The binder covered a patch of helix, strand and loop on a CUB domain-containing protein from Pseudomonas. The patch combined a partly acidic helical stretch, exposed strand residues and several polar loops. The binder was an antibody Fv, numbered here sequentially along each chain. All structures were computed, and every effect reported is a prediction, with nothing measured.

Target sequence: MKSPNAFFEAPFLHNTQSPYIMTYDEFLGGKLRCSVVARYPNKIGETLTFYLIADTPYPSLDIIEIYSEQELWGTNVDRTRFSELEGKQVHAFFVVTRDSTFVGFSAMLRFEILAQ

Starting design: VH: DVQLQESGPSLVKPSQTLSLTCSVTGDTENLYEFSWIRKFPGNRLEYMGYVFRSGSARYNPSLKSRISITRDTSKNQYYLDLNSVTTEDTATYYCANLDDYYWGQGTLVTVSA VL: DIVLTQSPATLSVTPGNSVSLSCRASQSVYQFLHWYQQKSHESPRLLIKYINELESGIPSRFRGRGRGTRFRLSINSVETEDFGMYFCQQDFNYPYTFGGGTKLEIK

Co-folded model of the target and the binder:
């Protein structure tokens, strides 16, 4: 198998009070962001798959298509979409593909989502 | 459609508490964060803080000892209390939702003896 | 806090001419840079979000560009309704901040 074409920095929690803790209230509109431009030009048509791994039956994920030249991309990690993650330690990373062909992957972010 | 409107006194004496209300109407079910911003004479804008619909709030550190932002979800109202005001707190005060870029019309508050 | 420095403070222009307004951030704000217009006695009005995304209902003579720490708002063929204050705003990091503004006035 060919080595990954690119290795990206870990995603990060955007505008949380702690970079490694999402509070119960923040989980109402929590944002997970990444930069794909730092090592490789952002290209329209690439797909980002965010994986959110926790003590749950199946991995949670979200898929984002890159549609512009903006530098940061992301997904909402919020209670309405990802209620199974409440109270969990979460390991997050993303994978980049183009036309189903592997482009690269990121380092992992560890963070906790606090229960009420 | 969402509408925000500020209300409260236009004149406050130094050392008193400035208290304002933001009344929110329209399709508000997807709006969960409400902010207060003020514009000083000379056109400088300052972000003061926000409150989530849940009641959790976050304040600009420059104001943290004097500011309280609260809400009443049954009335769909959001409140600003700014303690121990001085003439330097004279400004036009706005409430806003900055995720969807809704702004109130603003209310001028003058702090004067 | 992220400081946004706008220049020039005042820009005098004859209607029909084009102008460009500058905003510089003290650290990268990525794409989280927005432009507002504020006319006398009105609320701030969003013109452009995320550097270059034109808000619905805003004329195409307004354009944004930039990256990271340096941003510009351009107005092609300024019209009389364009005079007023222009602010850049960042919401990358808390607290959110505004630039000091550029006053666009008739020459």
């Amino acid at each position: 198998m060919k080595s990954p074409n690119a290795f990206f920095e870990a995603p990060f929690l955007h505008n949380t009070q702690s970079p490694y803790i999402m509070t119960y209230d923040e989980f109402l509109g929590g944002k997970l962001r990444c930069s794909v431009v730092a090592r490789y030009p952002n290209k329209i048509g690439e797909t980002l798959t965010f994986y959110l791994i926790a003590d749950t039956p199946y991995p949670s994920l979200d898929i984002i298509e890159i549609y512009s030249e903006q530098e940061l991309w992301g997904t909402n990690v919020d209670r309405t979409r990802f209620s199974e993650l409440e109270g969990k330690q979460v390991h997050a990373f993303f994978v980049v593909t183009r036309d189903s062909t592997f482009v690269g992957f990121s380092a992992m972010l560890r963070f906790e989502i606090l229960a009420q | 459609d969402v509408q925000l409107q500020e209300s409260g006194p236009s004149l406050v004496k130094p050392s008193q508490t400035l208290s304002l209300t933001c009344s929110v109407t329209g399709d508000t079910e997807n709006l969960y964060e409400f902010s207060w911003i003020r514009k000083f004479p000379g056109n400088r804008l300052e972000y003061m803080g926000y409150v989530f619909r849940s009641g959790s709030a976050r304040y600009n550190p420059s104001l943290k000892s004097r500011i309280s932002i609260t809400r009443d979800t049954s009335k769909n109202q959001y409140y600003l209390d700014l303690n121990s005001v001085t003439t330097e707190d004279t400004a036009t005060y706005y409430c806003a939702n900055l995720d969807d870029y809704y702004w109130g019309q603003g209310t001028l508050v003058t702090v004067s003896a | 806090d992220i400081v946004l420095t706008q220049s020039p403070a005042t820009l005098s222009v004859t209607p029909g001419n084009s102008v460009s307004l500058s905003c510089r951030a003290s650290q990268s704000v990525y794409q989280f840079l927005h432009w507002y217009q504020q006319k006398s006695h009105e609320s701030p009005r969003l013109l452009i979000k995320y550097i270059n995304e034109l808000e619905s209902g805003i004329p195409s003579r307004f354009r944004g560009r930039g990256r990271g720490t340096r941003f510009r708002l351009s107005i092609n063929s300024v019209e009389t309704e364009d005079f007023g204050m222009y602010f850049c705003q960042q919401d990358f990091n808390y607290p959110y901040t505004f630039g000091g503004g550029t006053k666009l006035e008739i020459k």

At the start, the heavy chain lay against the target's Gln17 and its helical residues Asp25 and Leu28. The light chain covered the target's Phe12, His14, Asn15, Arg33 and Gln70 to Leu72. This design served as the first lead.

## Variant 1: light-chain 93

The first mutation examined was light-chain asparagine 93 to aspartate, in CDR-L3. Predicted binding was enhanced, and the variant became the current lead. The asparagine had only grazed the target's Asn15, and the aspartate made no lasting contact. The swap added a negative charge with little change in shape, but the contacts did not explain the gain.

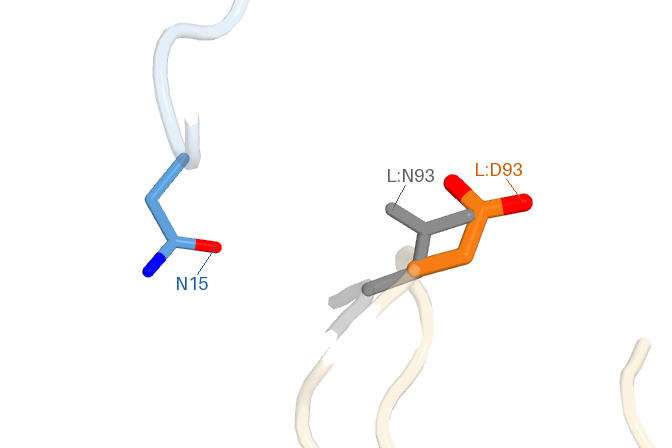
Light-chain asparagine 93 to aspartate near the target's Asn15, with the old side chain gray, the new one orange and the target blue. Dashes in these pictures mark polar contacts in a single prediction; the description keeps to bonds found in a majority of the models.

## Variant 2: heavy-chain 50

When heavy-chain tyrosine 50 to arginine was introduced in CDR-H2, predicted binding weakened, and the lead was kept. The tyrosine had brushed the target's Gln17, whereas the arginine found no steady partner. Heavy-chain Arg58 also lost its packing against Gln17, so a second positive charge nearby may have unsettled it.

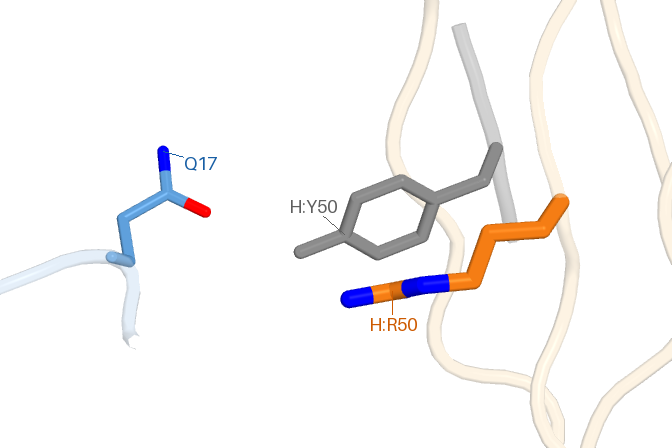
Heavy-chain tyrosine 50 to arginine, with the target's Gln17.

## Variant 3: heavy-chain 32 and 56

The predicted affinity of the variant carrying heavy-chain tyrosine 32 to leucine and serine 56 to glycine came out ahead of the current lead, and both mutations were carried forward. In the lead, the CDR-H1 tyrosine had no steady contact, while the leucine lightly touched the target's Leu28, a reasonable hydrophobic match. In CDR-H2, the serine's hydrogen bond to the target's Asp25 gave way to one from the glycine backbone. Glycine's flexibility may have suited that approach, although the two mutations' effects could not be separated.

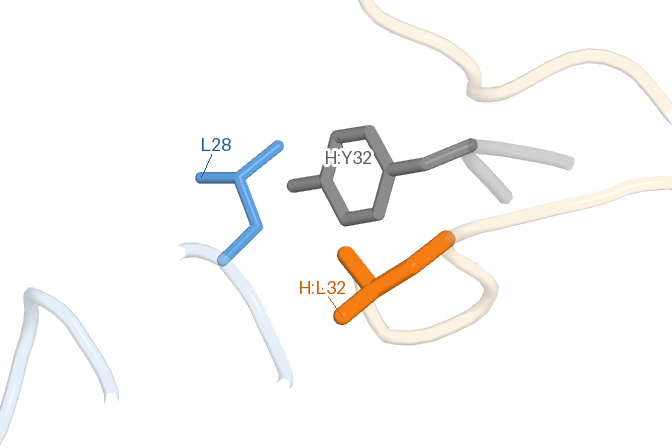
Heavy-chain tyrosine 32 to leucine, with the target's Leu28.

## Variant 4: heavy-chain 52, light-chain 31 and 32

With heavy-chain phenylalanine 52 to asparagine, light-chain glutamine 31 to methionine and light-chain phenylalanine 32 to asparagine, the complex was predicted to bind far less tightly than the current lead. No reliable binding arrangement emerged, so only the old contacts could be read.

Heavy-chain Phe52 had rested on the target's Asp25 and Glu26. In CDR-L1, Gln31 had lain against the target's Gln70 and Leu72 and hydrogen-bonded to the Leu72 backbone, while light-chain Phe32 had covered the target's His14, Arg33 and Leu72. Losing two rings and a hydrogen-bonding amide together probably removed too much, but no single mutation could be blamed.

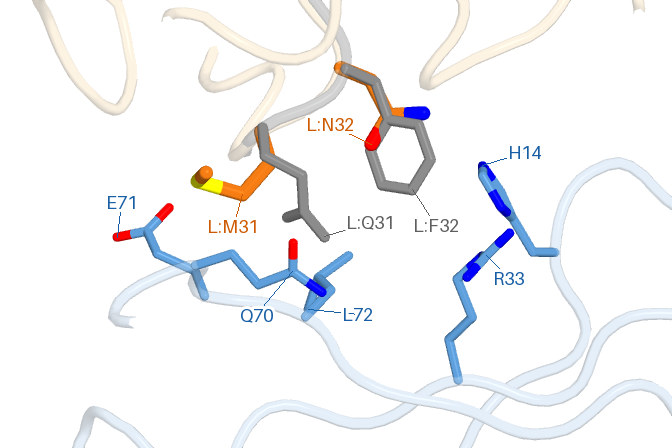
Light-chain glutamine 31 to methionine and phenylalanine 32 to asparagine, laid onto the earlier design's pose, with the target's His14, Arg33, Gln70, Glu71 and Leu72.

## Variant 5: heavy-chain 54 and 58, light-chain 32

Next examined were heavy-chain serine 54 to alanine, heavy-chain arginine 58 to leucine and light-chain phenylalanine 32 to leucine. Predicted binding was greatly diminished, and the binder could not be placed with confidence. The serine had hydrogen-bonded to the target's Asp25, and the arginine to the backbone of the target's Asn15 while lying against Gln17. Neither new side chain could make such bonds. Light-chain Leu32 remained hydrophobic but lacked the flat face that had met the target's His14 and Arg33. Any of these losses could have mattered.

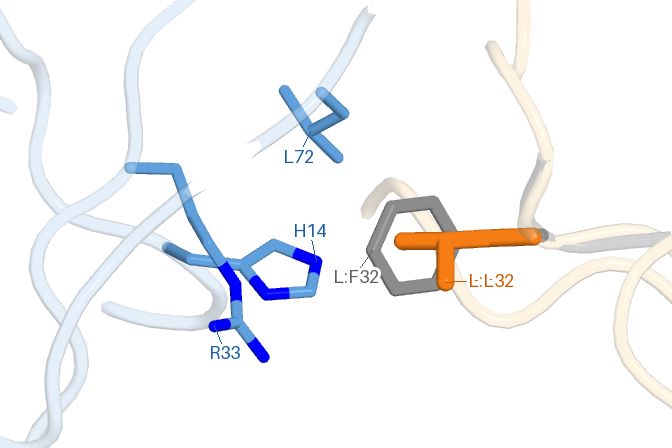
Light-chain phenylalanine 32 to leucine, with the target's His14, Arg33 and Leu72.

## Variant 6: heavy-chain 57

When heavy-chain alanine 57 to proline was introduced in CDR-H2, predicted binding stayed about the same, and the mutation was not retained. Both residues made only glancing contact with the target's Gln17. This peripheral position apparently tolerated a stiffer backbone without benefiting from it.

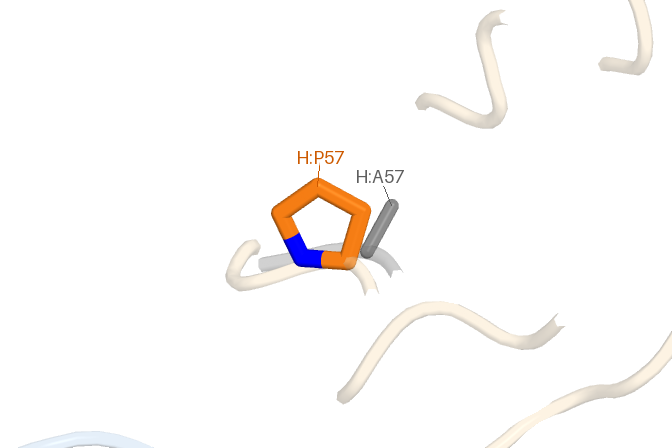
Heavy-chain alanine 57 to proline, with no target residue close enough to be drawn.

## Variant 7: heavy-chain 54

The predicted affinity of the heavy-chain serine 54 to tyrosine variant came out behind the current lead. The hydrogen bond to the target's Asp25 disappeared. In exchange, the tyrosine skimmed the target's Leu28, and heavy-chain Phe52 gained packing on that same leucine. The extra hydrophobic contact apparently did not make up for losing a short hydroxyl side chain placed to reach the carboxylate.

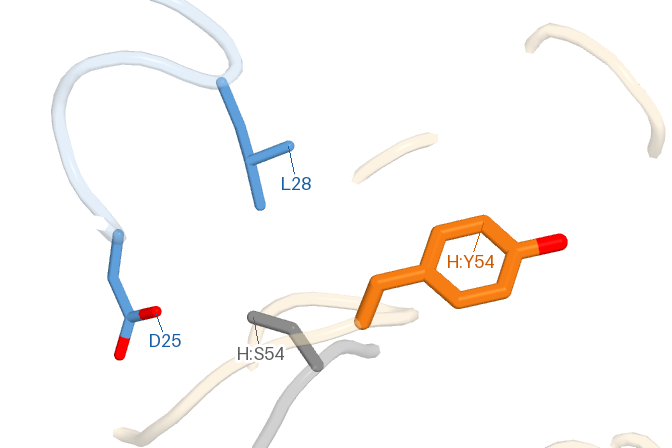
Heavy-chain serine 54 to tyrosine, with the target's Asp25 and Leu28.

## Variant 8: light-chain 92

The complex with the light-chain phenylalanine 92 to valine variant was predicted to bind far less tightly than the current lead, and had no dependable pose. This CDR-L3 ring had packed against the target's Phe12, His14 and Leu72, while its backbone hydrogen-bonded to His14. Valine kept the backbone groups and the hydrophobic character, so the likely problem was that it was too short to span those residues.

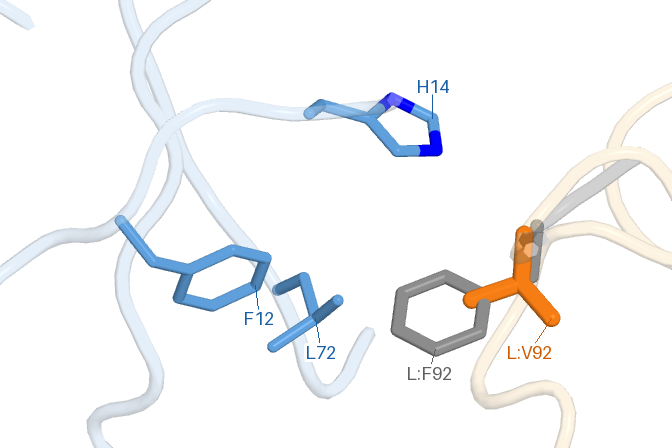
Light-chain phenylalanine 92 to valine, with the target's Phe12, His14 and Leu72.

## Variant 9: light-chain 28, 31 and 92

Three light-chain mutations were examined together: serine 28 to asparagine, glutamine 31 to arginine and phenylalanine 92 to leucine. Predicted binding was sharply diminished, leaving no trustworthy pose. The serine had been only marginally in touch with the target's Glu71, but the glutamine and phenylalanine had both pressed on the target's Leu72. Arginine is longer than the amide it replaced and is charged, and leucine, like valine, has no ring. Either change was a plausible cause.

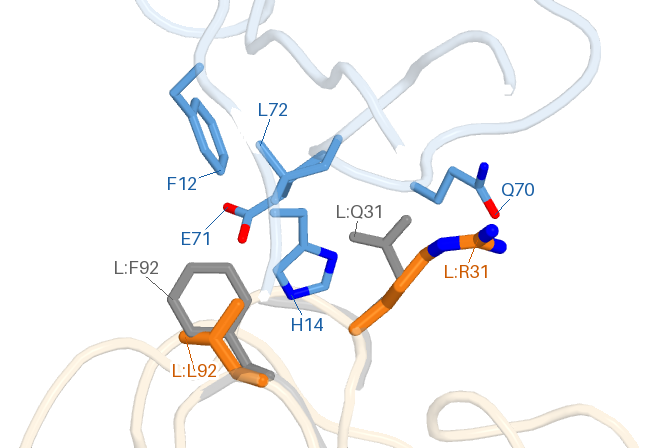
Light-chain glutamine 31 to arginine and phenylalanine 92 to leucine, laid onto the earlier design's pose, with the target's Phe12, His14, Gln70, Glu71 and Leu72.

## Variant 10: light-chain 32

When light-chain phenylalanine 32 to tyrosine was introduced, predicted binding weakened greatly. The ring still met the target's His14 and Leu72 but lost Arg33, and the binder shifted. Heavy-chain Glu33 and Phe52 now touched the target's Leu32, and heavy-chain Asp99 reached the target's Lys31, while heavy-chain Arg58 lost its hydrogen bond to the target's Asn15 backbone. That one added hydroxyl did so much suggested a site closely fitted to phenylalanine.

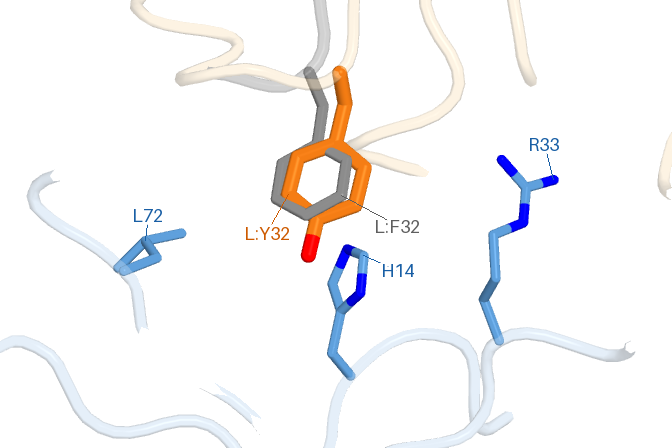
Light-chain phenylalanine 32 to tyrosine, with the target's His14, Arg33 and Leu72.

## Variant 11: heavy-chain 33, 52 and 100

The predicted affinity of the variant with heavy-chain glutamate 33 to glutamine, phenylalanine 52 to tyrosine and aspartate 100 to tyrosine came out ahead, making it the current lead. The tyrosine at 52 kept the packing on the target's Asp25 and Glu26 and extended it to Leu28. Heavy-chain positions 33, in CDR-H1, and 100, in CDR-H3, had no steady contact before or after. Removing their two negative charges might still have eased the approach to the acidic helix, so the credit could not go to the new contact alone.

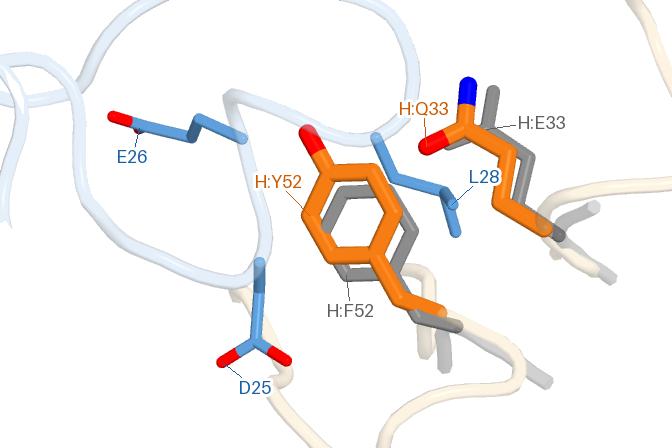
Heavy-chain phenylalanine 52 to tyrosine and glutamate 33 to glutamine, with the target's Asp25, Glu26 and Leu28.

## Variant 12: heavy-chain 55, light-chain 30 and 92

With heavy-chain glycine 55 to tyrosine, light-chain tyrosine 30 to phenylalanine and light-chain phenylalanine 92 to histidine, the complex was predicted to bind much less tightly than the current lead. Its arrangement was too uncertain to interpret. The glycine had just touched the target's Asp25, where a bulky ring may have crowded the loop. Light-chain Tyr30 had lain on the target's Glu71 and Leu72, and lost only its hydroxyl. Histidine offered a smaller, more polar ring where light-chain Phe92 had met the target's His14 and Leu72. The individual costs remained unknown.

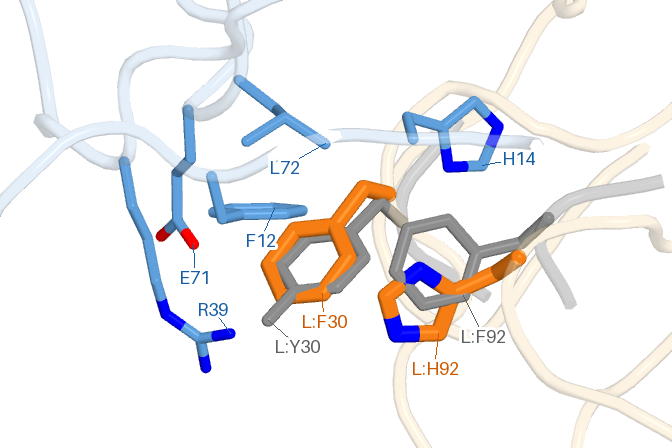
Light-chain phenylalanine 92 to histidine and tyrosine 30 to phenylalanine, with the target's Phe12, His14, Arg39, Glu71 and Leu72.

## Variant 13: heavy-chain 32, 52 and 56

This variant examined heavy-chain leucine 32 to histidine, tyrosine 52 to phenylalanine and glycine 56 to serine. Predicted binding was strongly diminished. The histidine packed on the target's Leu28, as the leucine by now did, but the phenylalanine no longer reached it. The serine made only faint contact with the target's Asp25, in place of glycine's backbone hydrogen bond.

Further away, heavy-chain Arg58 and light-chain Asp91 lost their hydrogen bonds to the target's Asn15, and light-chain Phe92 came off the target's Leu72. The fit at the helix therefore seemed to influence how both chains were seated.

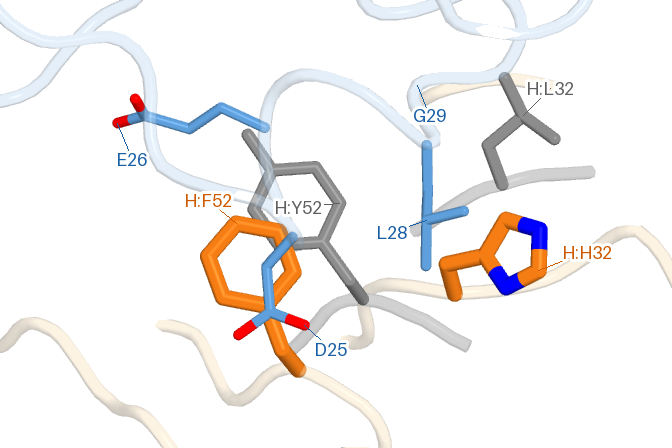
Heavy-chain tyrosine 52 to phenylalanine and leucine 32 to histidine, with the target's Asp25, Glu26, Leu28 and Gly29.

## Variant 14: heavy-chain 52 and 54

When heavy-chain tyrosine 52 to valine and serine 54 to glycine were introduced, predicted binding weakened drastically, and no convincing pose remained. The pair removed both the ring lying across the target's Asp25, Glu26 and Leu28 and the hydroxyl bonded to Asp25. CDR-H2 was presumably left with too little to hold the helix.

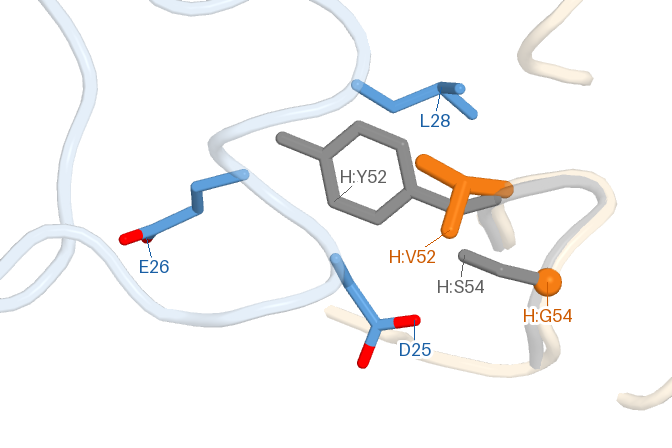
Heavy-chain tyrosine 52 to valine and serine 54 to glycine, laid onto the earlier design's pose, with the target's Asp25, Glu26 and Leu28.

## Variant 15: heavy-chain 56, light-chain 31 and 93

The predicted affinity of the variant with heavy-chain glycine 56 to serine, light-chain glutamine 31 to histidine and light-chain aspartate 93 to asparagine came out far behind the current lead, without a credible pose. The glycine had bonded to the target's Asp25, and the aspartate had been at the fringe of the target's Asn15. Both of their replacements had been present in the starting design, which cast suspicion on the histidine. Its rigid ring may not have reproduced glutamine's hydrogen bond to the target's Leu72 backbone, although it was not tested alone.

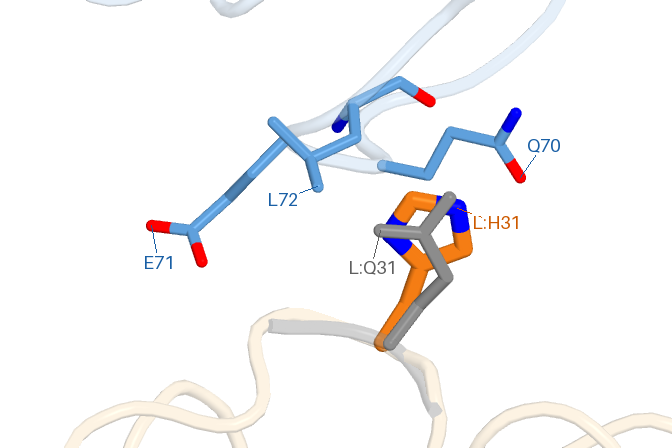
Light-chain glutamine 31 to histidine, laid onto the earlier design's pose, with the target's Gln70, Glu71 and Leu72.

## The final design

Variant 11 was the best overall, with a confidently modelled interface and far better predicted binding than the start. It differed from the start at light-chain Asp93 and heavy-chain Leu32, Gln33, Tyr52, Gly56 and Tyr100.

Final design: VH: DVQLQESGPSLVKPSQTLSLTCSVTGDTENLLQFSWIRKFPGNRLEYMGYVYRSGGARYNPSLKSRISITRDTSKNQYYLDLNSVTTEDTATYYCANLDYYYWGQGTLVTVSA VL: DIVLTQSPATLSVTPGNSVSLSCRASQSVYQFLHWYQQKSHESPRLLIKYINELESGIPSRFRGRGRGTRFRLSINSVETEDFGMYFCQQDFDYPYTFGGGTKLEIK

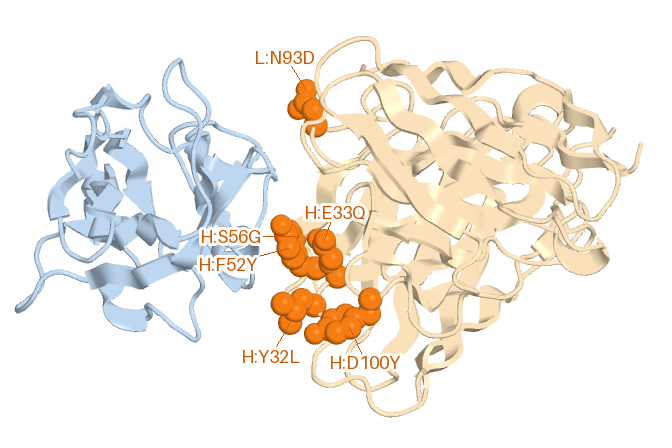
The whole final complex, with the target pale blue, the binder pale orange and the side chains that differ from the start as orange spheres.

## What the target wanted

Over the target's His14 and Leu72, the predictions favored phenylalanine at light-chain 32 and 92, each supported by a single-mutation variant. Beside them, the final design kept light-chain Gln31 bonded to the Leu72 backbone, with light-chain Tyr30 and a salt bridge from light-chain framework Arg67 at the target's Glu71. The target's Asn15 was held by hydrogen bonds from heavy-chain Arg58, light-chain Tyr96 and the light-chain Asp91 backbone. None of these supporting residues was tested alone.

At the helix, the predictions favored a small hydrogen-bond donor, serine, at heavy-chain 54 for the target's Asp25. With less certainty, since they arrived in combinations, they also favored heavy-chain Gly56 beside it, and heavy-chain Tyr52 and Leu32 against the target's Leu28. They argued against shrinking light-chain Phe92, adding a hydroxyl to light-chain Phe32, placing arginine at heavy-chain 50, and trading the heavy-chain Ser54 hydrogen bond for bulk.